Reading the interface between a minibinder and a homing endonuclease

The target, a homing endonuclease or one domain of it: MINVNDRFIYIDGKLFQRNKNGYNKRPFGTRRQDGYIQGKIDKKFYFAHRLIWQYFNGDIPEGMIIDHINGVRDDNRIENLRLADRSQNNYNMVIRKDSKTGVKCVTITKHNGIQVYYANLHVRGVLVSKYFEFTPEGLQAAKAWVRAKRLELHKEFANHGQHTSKRSES

The starting binder, 86 residues long: MTKEEMEKMFEEYGQEGPLREMEEMIREGKPLRAVADPMKEALKNVPEGQVEVMVQAFYQALAVSMDKEQRDEMRALIIEFLNERQ

The predicted pose of the binder on its target:
């Protein structure tokens, strides 16, 4: 197990490895095609954002991931990192705007001061919508509801939508 | 490092004056290599085991006064400075 505080100094979103003769002038890692910064320590690959979180907070709990708050994957400043439940990513919905079968399908909003999922889409030119509880079960119900409404249009020329995974926001 | 911890460190080692000077130099548009000089001088009075934490504290305090390019440059200068002490 890497002791991050022993191996690195953190400065503003970057880690600089200590060695026998000083500090590496180059920040740890290189940018991948998917935007994450990844580097090697002792012949093993590590993500910079996970190491930075560990630098400040210690071990990452089982079943959790480190997520980028602003969605910029090479912005590894500690204030842009948060602990997130790995299973919550499975509840994200893909929203497409610019077709008559889908606009913004599921969004997080407030209803009388309480956070809820708001599912909406156009069905044959009529806006249909429903609120769901702000829980994992509520999100699943919202997804099922949207899928069912899209299938009502599928009998003619329905589009099942494209999927772009995005984390649920609180 | 929390704001409270950082403030305690500046007080313990008498670093509020150097910090204020660096902030003013940044506002005046001075080259960052020159901005780092008050920090380098002030760190002569900090025990060697505390130098790393103290430079992190200086950087954290100054970051609100710097844009991205300035932060990148100051980061490089800090690493250069730490290596010069080796």
């Amino acid at each position: 197990m890497i002791n991050v505080n022993d191996r690195f100094i953190y400065i503003d979103g970057k880690l600089f490895q200590r060695n026998k003769n000083g500090y590496n002038k180059r920040p740890f890692g290189t940018r991948r095609q998917d935007g994450y910064i990844q580097g090697k320590i002792d012949k093993k690959f590590y993500f910079a954002h996970r190491l930075i979180w560990q630098y400040f907070n210690g071990d990452i709990p089982e079943g959790m991931i480190i997520d980028h708050i602003n969605g910029v994957r090479d912005d590894n400043r500690i204030e842009n990192l948060r602990l997130a439940d790995r299973s919550q990513n499975n509840y994200n919905m893909v929203i497409r705007k610019d077709s008559k079968t889908g606009v913004k399908c599921v969004t997080i909003t407030k209803h009388n001061g309480i956070q809820v999922y708001y599912a909406n889409l156009h069905v044959r030119g009529v806006l249909v919508s429903k609120y769901f509880e702000f829980t994992p079960e509520g999100l699943q119900a919202a997804k099922a509801w949207v899928r069912a409404k899209r299938l009502e249009l599928h009998k003619e020329f329905a589009n099942h939508g494209q999927h772009t995974s995005k984390r649920s926001e609180s | 490092m929390t704001k409270e911890e950082m403030e305690k460190m500046f007080e313990e080692y008498g670093q509020e004056g150097p910090l204020r000077e660096m902030e003013e130099m940044i506002r005046e548009g001075k080259p960052l290599r020159a901005v780092a000089d008050p920090m380098k001088e002030a760190l002569k009075n900090v025990p060697e085991g505390q130098v790393e934490v103290m430079v992190q504290a200086f950087y954290q305090a100054l970051a609100v006064s710097m844009d991205k390019e300035q932060r990148d440059e100051m980061r490089a200068l800090i690493i250069e400075f730490l290596n010069e002490r080796q």

The site centred on the target's strand residues Ile9, Ile11, Lys14 and Phe16, with Asp12, Tyr23 and Lys25 in nearby loops. The binder met it with its fourth and fifth helices. Every structure and effect on binding described here was computed, not measured.

The first candidate, arginine 75 to lysine, was predicted to perform like the running best, then the starting design, and was not kept. The binder's Arg75, in helix 5, lay against the target's Ile11, Lys14 and Phe16 and formed a salt bridge with Asp12. Lysine retained only Ile11 and the salt bridge, which apparently sufficed.

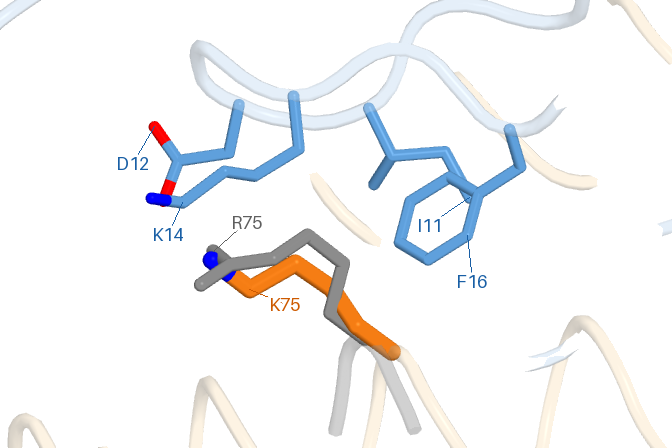
Arginine 75 to lysine, with the old side chain gray, the new one orange and the target's Ile11, Asp12, Lys14 and Phe16 blue. Dashes in these pictures mark polar contacts in a single prediction; the text follows the consensus of the predictions, so the two can differ.

Next, glutamine 60 was changed to arginine. The predicted outcome was an improvement, and this candidate became the running best. Neither side chain at this helix 4 position touched the target steadily, so the contacts did not explain the gain.

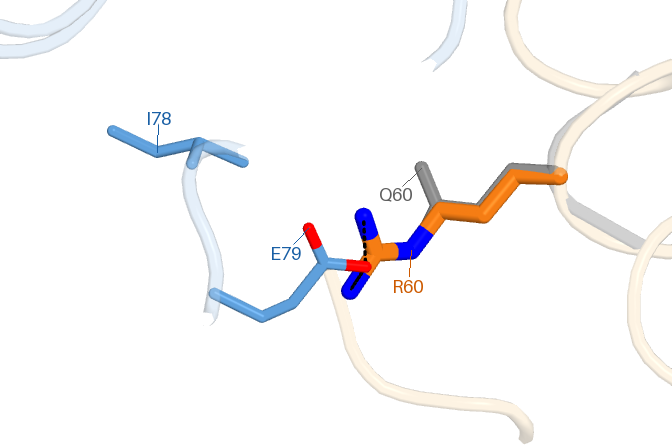
Glutamine 60 to arginine, with the old binder laid onto the new pose, beside the target's Ile78 and Glu79.

Proline 38 to valine was likely a setback and was dropped. Both residues made no lasting target contact from helix 3, so any cost may have arisen within the binder's own fold.

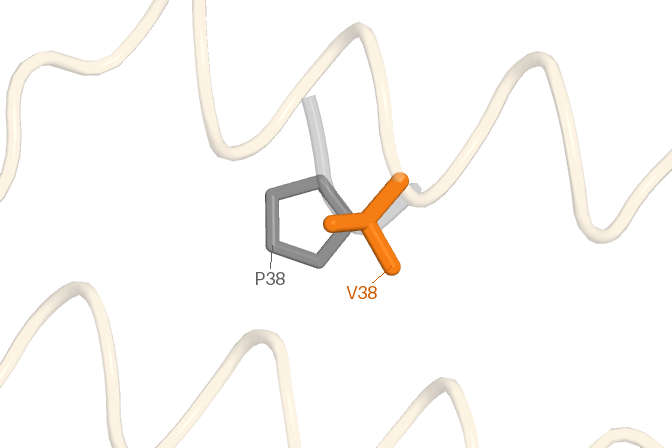
Proline 38 to valine, with no target residue close enough to draw.

With tyrosine 59 to histidine and arginine 71 to glutamine, binding was expected to be better, and both swaps were carried forward. In helix 4, His59 did what tyrosine had done, resting on the target's Ile11 and Asp12 and hydrogen bonding to Asp12. In helix 5, Gln71 merely grazed Asp12, where arginine had formed a salt bridge. The binder's Arg75 lost its bridge to Asp12 too, so those charge pairs seemed dispensable. Neither swap could be credited alone.

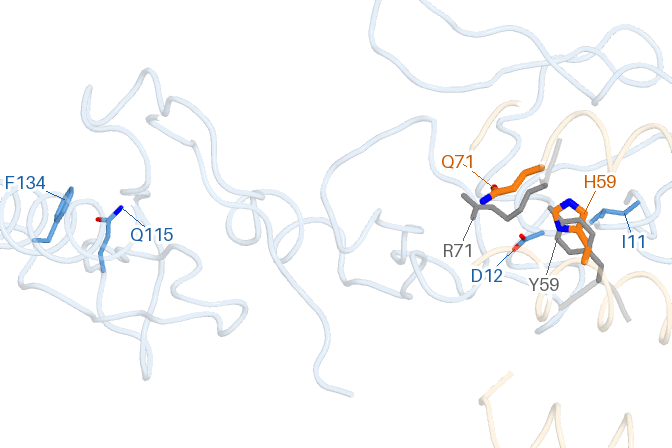
Tyrosine 59 to histidine and arginine 71 to glutamine, with the target's Ile11, Asp12, Gln115 and Phe134.

In silico, a candidate combining glutamine 56 to glutamate, aspartate 72 to glutamate and leucine 82 to isoleucine declined sharply in affinity and was discarded. Gln56, in helix 4, had hydrogen bonded to the target's Tyr55 and the backbone of Tyr10. Glutamate traded these bonds for one to the Asp12 backbone, bringing two negative charges close together. In helix 5, Glu72 lost a faint touch on the target's Lys14, while Ile82 still met Tyr23. Repulsion at position 56 was a plausible cause, though it was not isolated.

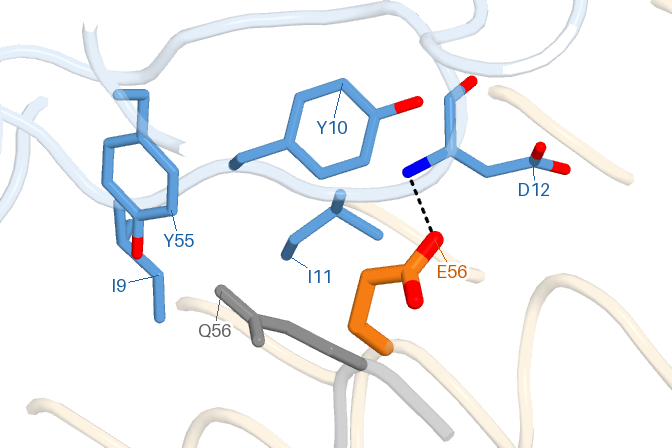
Glutamine 56 to glutamate, with the target's Ile9, Tyr10, Ile11, Asp12 and Tyr55.

Assessed together, arginine 33 to glutamate and glutamate 84 to aspartate left the binder's predicted binding level with the running best, and were not kept. These positions, in helices 3 and 5, held no steady contact with the target before or after, which may be why even a charge reversal passed unnoticed.

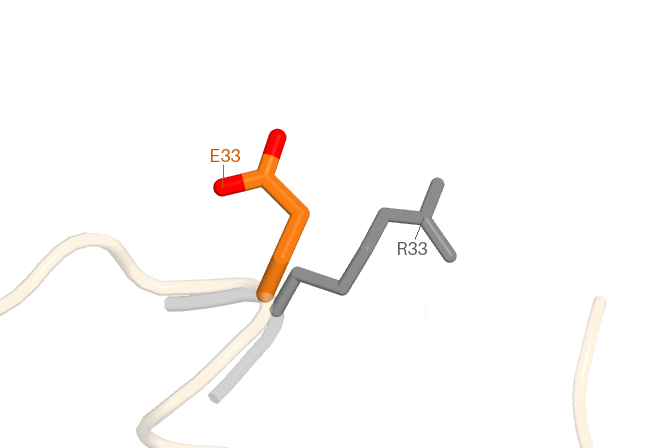
Arginine 33 to glutamate, with no target residue near enough to show.

Another candidate changed arginine 27 to lysine. The computed outcome was essentially no change, and the running best stood. This helix 2 swap preserved the charge at a position that did not engage the target.

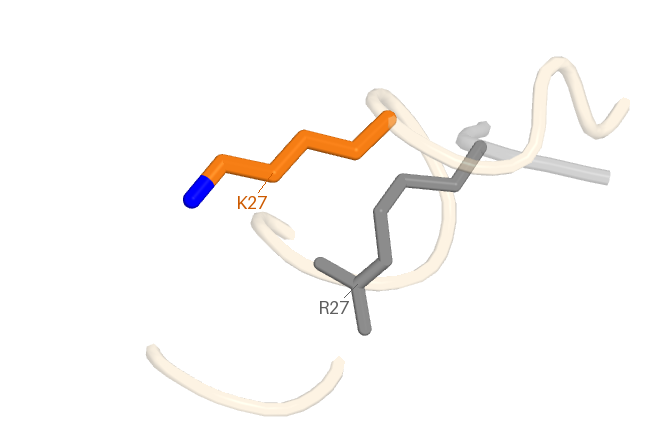
Arginine 27 to lysine, with no target residue within drawing range.

The combination of valine 55 to asparagine, histidine 59 to asparagine and arginine 75 to methionine was likely a major setback and was rejected. The binder's Val55, in helix 4, had brushed the target's Ile9, His59 had hydrogen bonded to Asp12, and Arg75 to the backbone of Ile11 and Asp12. The new binder could not be placed reliably, so there were no new contacts to compare.

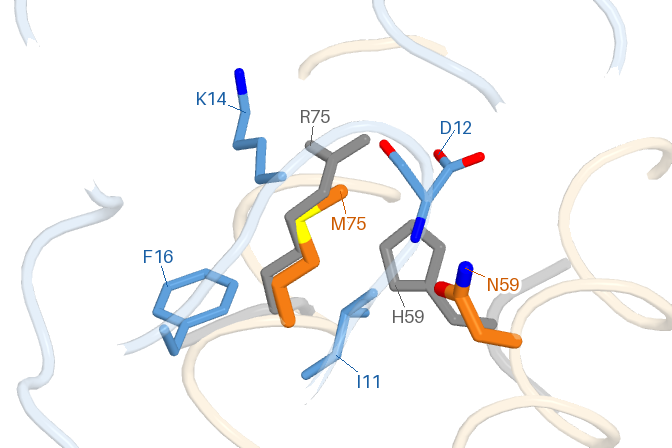
Arginine 75 to methionine and histidine 59 to asparagine, with the target's Ile11, Asp12, Lys14 and Phe16.

If alanine 63 became asparagine, binding was expected to be poorer, so alanine stayed. From helix 4 it had only skimmed the target's Asp12, whereas asparagine formed a hydrogen bond there. The binder's Arg75 also regained its salt bridge, while Asn83 lost touch with the target's Gly22. Burying a polar group costs it its bonds to water, which may have outweighed the new interactions.

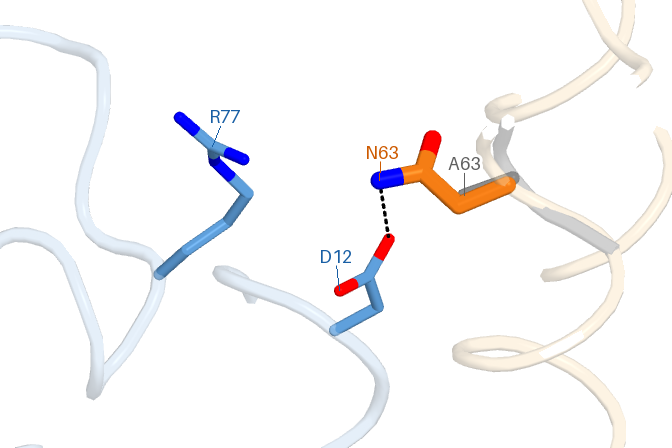
Alanine 63 to asparagine, with the old binder laid onto the new pose, beside the target's Asp12 and Arg77.

For methionine 6 to alanine, alanine 61 to valine and lysine 68 to valine together, computed affinity improved, giving a new running best. Positions 6 and 61, in helices 1 and 4, had no steady target contact either way. In helix 5, Val68 settled against the target's Gln115, which lysine had not done, and the binder's Asp72 gained a salt bridge to Lys14. These contacts may have helped, but no swap was tested alone.

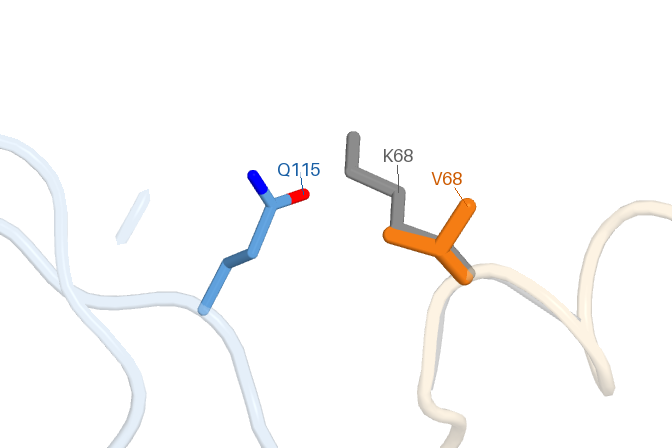
Lysine 68 to valine, with the old binder laid onto the new pose, beside the target's Gln115.

Assessed by itself, histidine 59 to asparagine was predicted to underperform the running best by a wide margin and was dropped. Asparagine still touched the target's Ile11 but lost both the packing and the hydrogen bond with Asp12. It was probably too short to do the ring's job, and this may also have contributed to the earlier triple swap's decline.

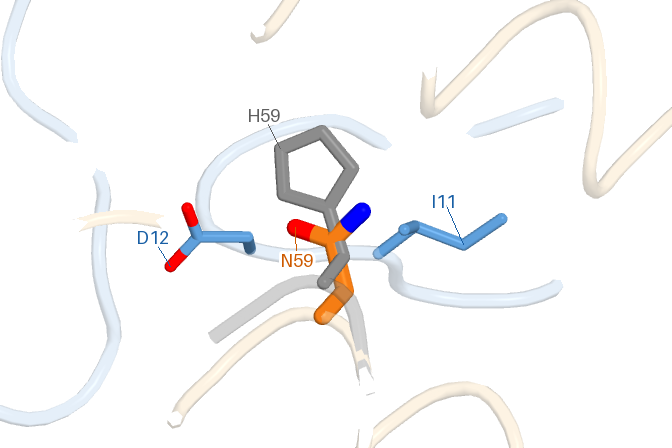
Histidine 59 to asparagine, with the target's Ile11 and Asp12.

Then came histidine 59 to tyrosine with valine 64 to proline. The predicted outcome was a steep decline, and neither was kept. Tyrosine lay on the target's Ile11 and Asp12 without the hydrogen bond, and proline gave up valine's light contact with Ile114 and Glu133. Tyrosine had made that bond in the starting design, so distortion of helix 4 by proline, which lacks a backbone NH, was a reasonable but untested suspect.

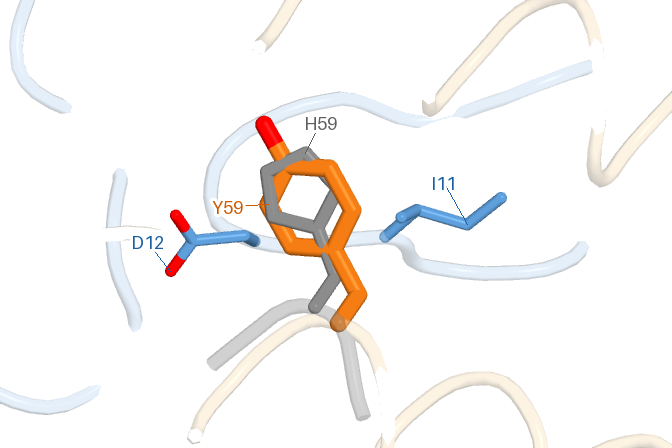
Histidine 59 to tyrosine, with the target's Ile11 and Asp12.

Aspartate 67 to valine, aspartate 72 to tyrosine and isoleucine 79 to leucine were together likely a severe setback and were discarded. The binder's Asp67, in a loop, had grazed the target's Gly113 and Ile114. In helix 5, Asp72 had paired with Lys14, and Ile79 had nestled among Ile11, Phe16, Tyr23 and Lys25. No trustworthy pose emerged, so a lost charge pair could not be told apart from a poorer hydrophobic fit.

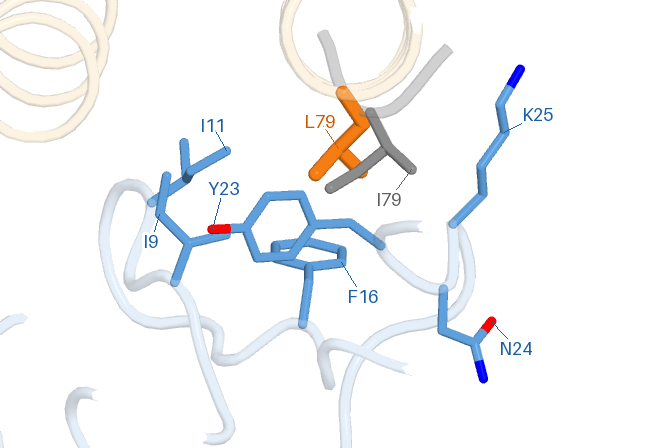
Isoleucine 79 to leucine, with the target's Ile9, Ile11, Phe16, Tyr23, Asn24 and Lys25.

With glutamate 4 to valine, binding was expected to be comparable, and the running best remained. In helix 1, valine replaced a like-charge approach to the target's Glu137 with packing. However, the binder's Arg60 lost its packing on the target's Glu79, and Asp72 its bridge to Lys14, perhaps cancelling any benefit.

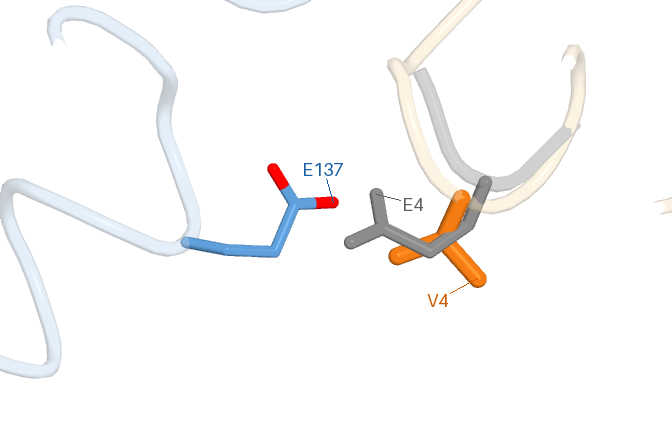
Glutamate 4 to valine, with the target's Glu137.

In silico, the affinity of the arginine 75 to methionine candidate declined, so arginine was retained. Methionine lay against the target's Ile11, Asp12, Lys14 and Phe16 but could not donate arginine's hydrogen bonds to the backbone. Since lysine had been tolerated earlier, this position seemed to need a positive, hydrogen-bonding tip as well as a long chain.

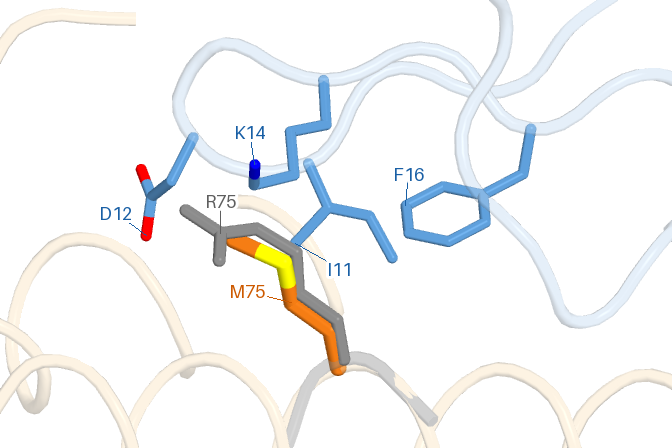
Arginine 75 to methionine, with the target's Ile11, Asp12, Lys14 and Phe16.

The best design overall carried Ala6, His59, Arg60, Val61, Val68 and Gln71. It was predicted to bind far better than the start, with a confidently modelled interface.

Its sequence: MTKEEAEKMFEEYGQEGPLREMEEMIREGKPLRAVADPMKEALKNVPEGQVEVMVQAFHRVLAVSMDVEQQDEMRALIIEFLNERQ

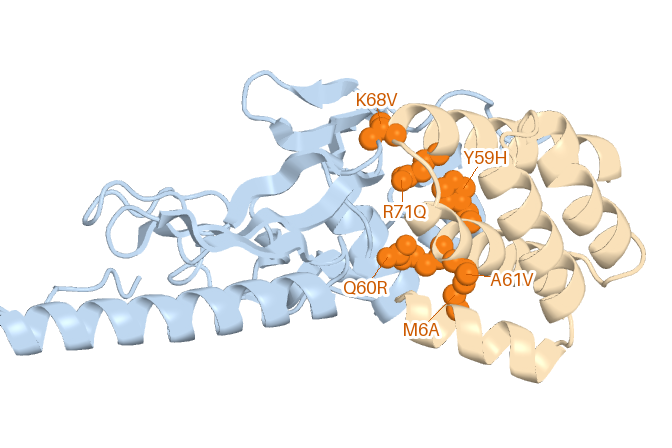
The final complex, with the target pale blue, the binder pale orange and side chains that differ from the start as orange spheres.

The predictions favored a binder that covered the target's Ile11, Phe16 and Tyr23 with hydrophobic side chains, here Ile78, Ile79 and Leu82, and ringed them with well-placed polar groups. The clearest preferences were at binder position 59, for a ring able to hydrogen bond to Asp12, and at 75, for a long, positive side chain. Arginine was also favored at 60, where the final model paired it with the target's Glu79. Neutral Gln56 by Tyr10 and Tyr55, Val68 on Gln115 and Asp72 opposite Lys14 looked worth keeping, on weaker evidence from combined swaps.

The predictions argued against asparagine at 59 or 63, methionine at 75 and valine at 38, and less certainly against an acid at 56 or proline at 64. Around the target's Asp12, they appeared to reward fit more than extra salt bridges or hydrogen bonds.